# Fitting a minibinder to a strand edge and a methionine-rich helix

How can one small protein satisfy both a strand edge, which offers precisely oriented hydrogen bonds, and a helix covered in oily, flexible methionines? That is the problem this site on the nascent polypeptide-associated complex protein of Methanosarcina mazei poses to a 70-residue minibinder. All structures and binding outcomes here are computed, and none has been tested experimentally.

Target: MFPGMGGVGGRGMNPAKMKQMMKQMGIDVKELKDVEEVVIKTADSNIVIENANVTIMTVQGSETYQIVGDVKEVPKSLEIPAEDIKLVMEQTGVSEEEARNALKNSNGDLAEAIVALSSA

Starting binder: GPSAGPPVLAPVIYLFKNPKGELEVVVRPGWVESEEELERFIMESRFRVIMLILRIFREEEEEERRRRRQ

In silico complex, binder last:
Amino acid sequence: MFPGMGGVGGRGMNPAKMKQMMKQMGIDVKELKDVEEVVIKTADSNIVIENANVTIMTVQGSETYQIVGDVKEVPKSLEIPAEDIKLVMEQTGVSEEEARNALKNSNGDLAEAIVALSSA
Amino acid sequence: GPSAGPPVLAPVIYLFKNPKGELEVVVRPGWVESEEELERFIMESRFRVIMLILRIFREEEEEERRRRRQ
Repeated sequence: MFPGMGGVGGRGMNPAKMKQMMKQMGIDVKELKDVEEVVIKTADSNIVIENANVTIMTVQGSETYQIVGDVKEVPKSLEIPAEDIKLVMEQTGVSEEEARNALKNSNGDLAEAIVALSSA
Repeated sequence: GPSAGPPVLAPVIYLFKNPKGELEVVVRPGWVESEEELERFIMESRFRVIMLILRIFREEEEEERRRRRQ
């Protein structure tokens, strides 16, 4: 239970009071300096955060990263080379869309995509 | 109340490892009308994510205790 959560007149709790409450709960907070960007790579896309403000919080002995900044998402599926799509079409006889989808499902692996389409 | 301009989407992103050691991503989207509201949104979002993390670890402890009873 957080003491003082009733806030401070008008607009609720101010940031300084919330920081003090988190410290009372044993949550350690550290800011990373001079961060230029953060890149989060997933199977389908890259999430790029520019002008990033990064804070590290320790909760239950585990580090949590808080990131605030200019968020952009770049889909990896748009990065499939046209040459690879053409090769899959030539090897399997499928349409461009079918070849693209097979490569997307195979994370760009040509052999896996061709095998998947040949089994259908 | 009155606002100086249109709300701006201000996502706050959190990365942490769960008890299984897997990386989880939580995004707290919000619309803020001023820099003062942004600070409050960030601290509110931090509080909510901390409560989520505490719940995840508590649930792992309860699961471990259940396994020990049987």

Initially, binder Ile13 and Leu15 form backbone hydrogen bonds with target Ile67 and Tyr65, while the binder's helix lies against several target methionines. We compare each candidate with the template, the best design so far.

## 1. V25R and L54R

Do V25R and L54R improve, impair or maintain binding?

Prediction: They likely improve it, and this becomes the template. On the binder's second strand, Arg25 reaches target Ile47, where valine has no steady partner. On the helix, Arg54 keeps target Gln60 and trades Val59 for Met25. Longer side chains may help, but neither mutation is tested alone.

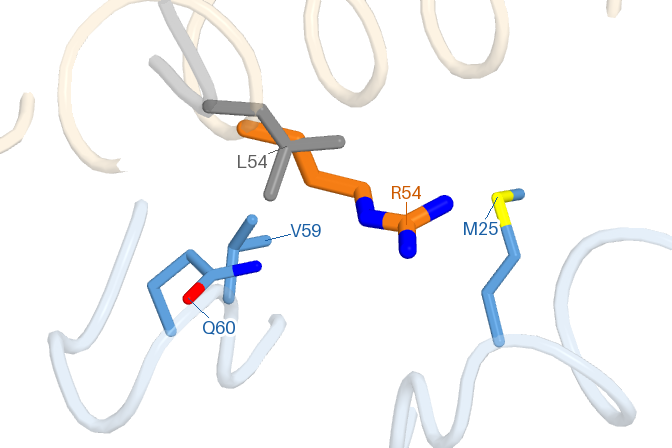
L54R beside target Met25, Val59 and Gln60, with the old side chain gray, the new one orange and target residues blue. Here and below, any dashes link polar atoms that lie close in one sampled model; some don't hold up in repeat predictions, and the text doesn't count them.

## 2. L38K and F47M

Does the binder bind better with L38K and F47M in its helix?

Prediction: No, about the same, so the template stays. Binder Phe47 rests on target Met21 and Met25; its replacement meets Val8, Met18, Met21 and Met22. Binder Lys38 only grazes target Val68. One oily side chain apparently substitutes for another here.

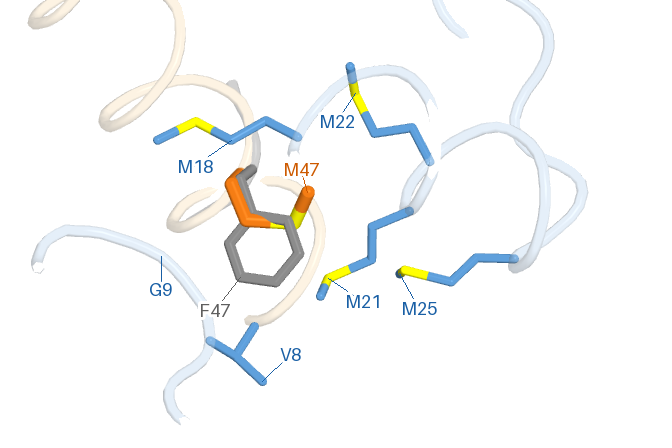
F47M among target Val8, Met18, Met21, Met22 and Met25.

## 3. S3T and M51W

Does the candidate with S3T and M51W hold the target more tightly?

Prediction: Seemingly not; its grip loosens greatly. In the template, Met51 touches target Met25, while Ser3 sits in a loop without a steady partner. Tryptophan may be too bulky, but the candidate has no reliable placement to inspect.

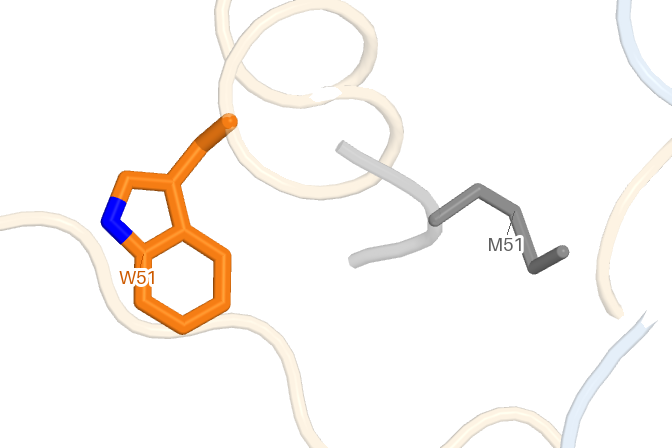
M51W, with the old binder overlaid on the new pose.

## 4. R25M and F47M

Is binding improved, impaired or maintained by R25M and F47M?

Prediction: Likely impaired, severely, and the bound arrangement becomes uncertain. Because candidate 2 tolerates F47M, suspicion falls on losing binder Arg25, which lies against target Ile47, though the combination could be responsible.

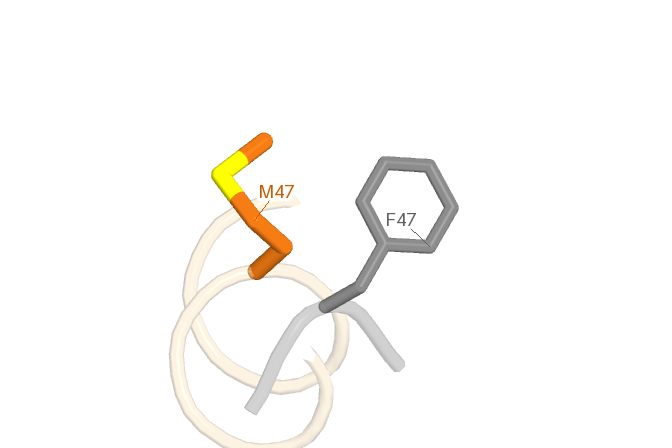
F47M, with the old binder superimposed on the new pose.

## 5. A10V and E60A

Do A10V and E60A make the binder bind better?

Prediction: Yes, slightly, and both are carried forward. On the first strand, Val10 gains a faint touch on target Val68; helix position 60 has no steady contact either way. Binder Arg40 picks up target Pro15, but binder Ile42 leaves target Val68 and a hydrogen bond to target Ser62 disappears. These exchanges do not clearly explain the gain.

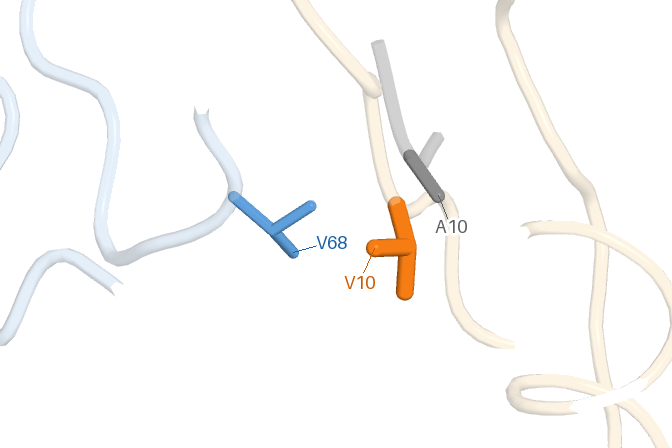
A10V beside target Val68.

## 6. L15R and R48Y

Is the target held more tightly with L15R and R48Y?

Prediction: Seemingly not; the hold is far weaker, with no dependable bound structure. Replacing binder Arg48 removes a like charge near target Arg11, which should be favorable. But binder Leu15 nestles against target Ile40 and Ile67, and putting a charge among those hydrocarbons is plausibly costly.

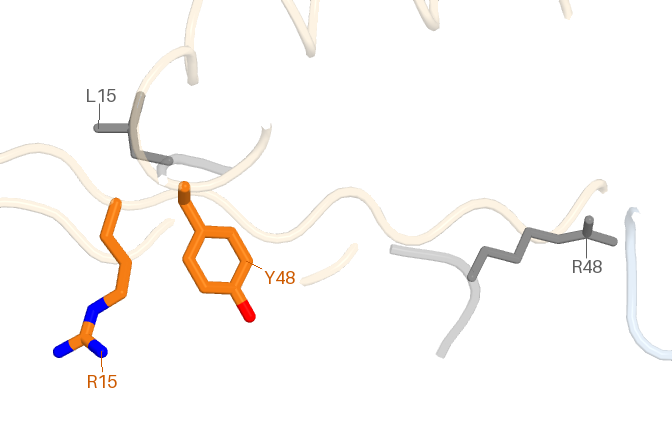
L15R and R48Y, with the old binder laid over the new pose.

## 7. V12R and Y14N

Would you expect V12R and Y14N to improve, impair or maintain binding?

Prediction: They likely impair it greatly. On the template's first strand, Val12 contacts target Gln66 and Val68, while Tyr14 covers target Met57 and Thr64 and hydrogen-bonds to Gln66. The new contacts are uncertain, but asparagine probably cannot replace the ring's broad surface, and arginine may crowd its neighbors.

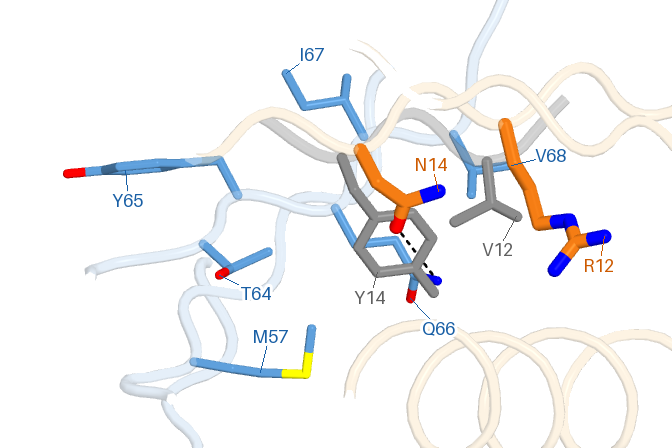
V12R and Y14N against target Met57 and Thr64 through Val68.

## 8. R40E and I56R

Is binding better with R40E and I56R?

Prediction: No, about the same, and neither is kept. Binder position 40 touches target Pro15 with either charge, and position 56 has no steady partner before or after. Charge seems to matter little at these helix positions.

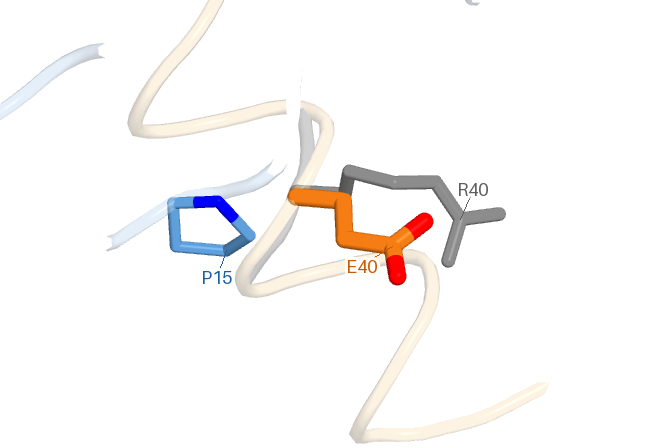
R40E beside target Pro15.

## 9. I13Q and M51L

Do I13Q and M51L tighten the binder's grip?

Prediction: Seemingly not; it loosens sharply, leaving no trustworthy pose. In the template, Ile13 presses on target Ile49 from within the paired strand. Polar glutamine may suit that spot poorly, although M51L could also disturb the contact with target Met25.

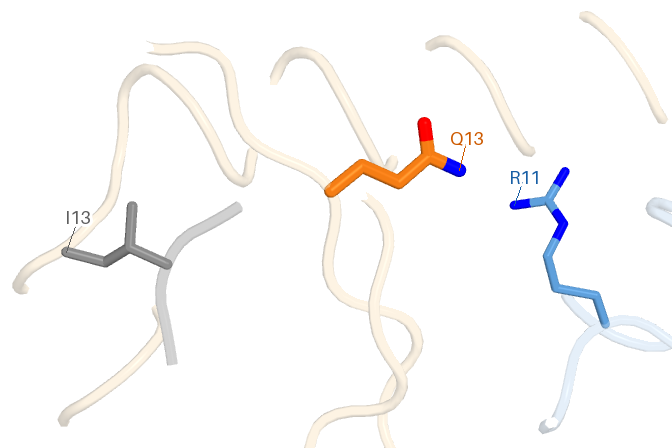
I13Q near target Arg11, with the old binder overlaid on the new pose.

## 10. R25I and L52I

Will R25I and L52I improve, impair or maintain binding?

Prediction: They likely impair it heavily, and the binder cannot be placed reliably. Binder Leu52 has no steady target contact, which again points toward Arg25. Yet the starting binder docks with valine there, so losing the contact with target Ile47 hardly explains so large a drop.

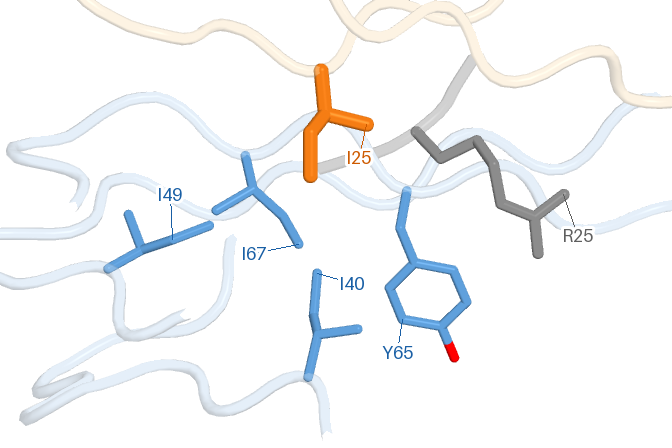
R25I near target Ile40, Ile49, Tyr65 and Ile67, with the old binder laid over the new pose.

## 11. I13E and M43T

Does the binder bind better with I13E and M43T?

Prediction: No, far worse, with no convincing docked structure. Glutamate would bring a charge toward target Ile49, while threonine shortens a side chain that spans target Pro15, Met18, Lys19 and Met22. Either could spoil nonpolar packing.

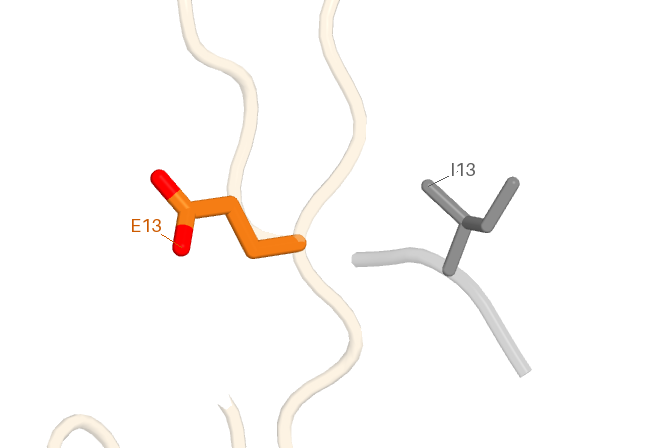
I13E, with the old binder superimposed on the new pose.

## 12. P11M and R54L

Does the candidate with P11M and R54L hold on more tightly?

Prediction: Seemingly not; its grip stays similar, and the template stands. Binder Met11, like proline, only brushes the target strand. Binder Leu54 settles against target Val59 and Gln60, which arginine touches lightly. This tolerance suggests that candidate 1 owes more to V25R.

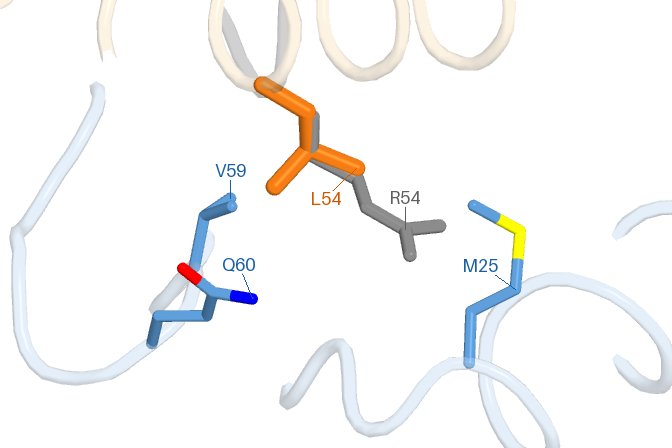
R54L beside target Met25, Val59 and Gln60.

## 13. F41H and R46A

Do F41H and R46A improve, impair or maintain binding?

Prediction: They likely improve it, giving a new template. Binder Ala46 keeps target Met22 but gives up arginine's contact with Met57 and hydrogen bond to Gln66; position 41 has no steady partner either way. The pose shifts, and binder Glu39 gains a contact with target Met13 and a salt bridge to target Lys17. A smaller residue may let the helix settle differently, though H41's share remains unknown.

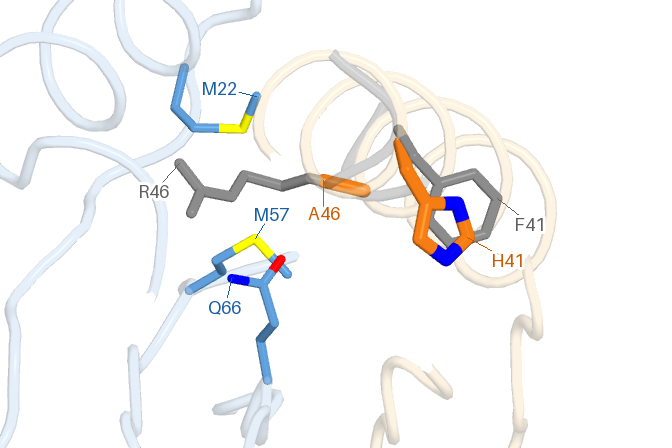
F41H and R46A with target Met22, Met57 and Gln66, the old binder overlaid on the new pose.

## 14. G5Y and I53S

Is the target bound better with G5Y and I53S?

Prediction: No, worse, so neither is kept. In the binder's loop, Tyr5 gains a contact with target Met5. On its helix, however, Ile53 covers target Val59 and Thr64, whereas serine merely skims Thr64. The lost nonpolar surface probably outweighs the gain.

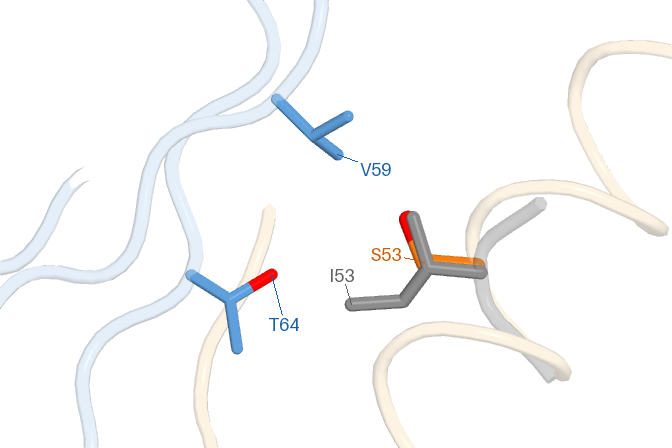
I53S beside target Val59 and Thr64.

## What this target wants

Candidate 13 is the best overall. It carries A10V, V25R, F41H, R46A, L54R and E60A, and is predicted to bind far better than the start.

Final binder: GPSAGPPVLVPVIYLFKNPKGELERVVRPGWVESEEELERHIMESAFRVIMLIRRIFREAEEEERRRRRQ

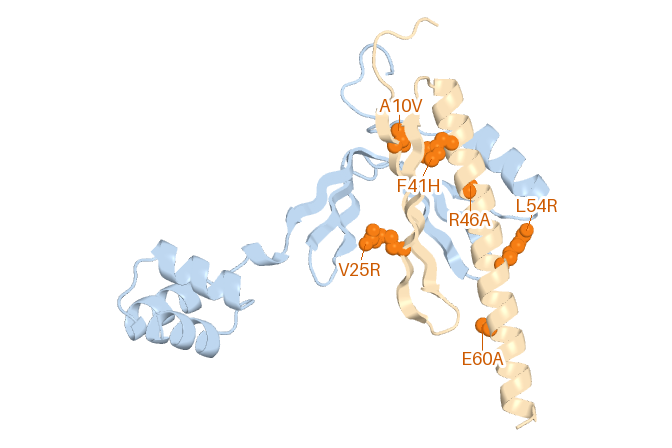
The final complex, with the target pale blue, the binder pale orange and side chains that differ from the start as orange spheres.

The predictions favor a binder strand paired with target Tyr65 and Ile67, bearing nonpolar Val12, Ile13 and Leu15 and aromatic Tyr14, with Arg25 on the second strand. Along the binder's helix, they favor oily residues at 43, 47 and 50 against the target's methionines, Ile53 against target Val59, a small residue at 46, and Glu39 within reach of target Lys17. Position 54 appears to accept arginine or leucine.

Because the mutations come in pairs, each preference is an inference. With that caution, the predictions argue against polar replacements at binder positions 12 to 15, small polar residues at 43 or 53, tryptophan at 51, and methionine or isoleucine in place of Arg25.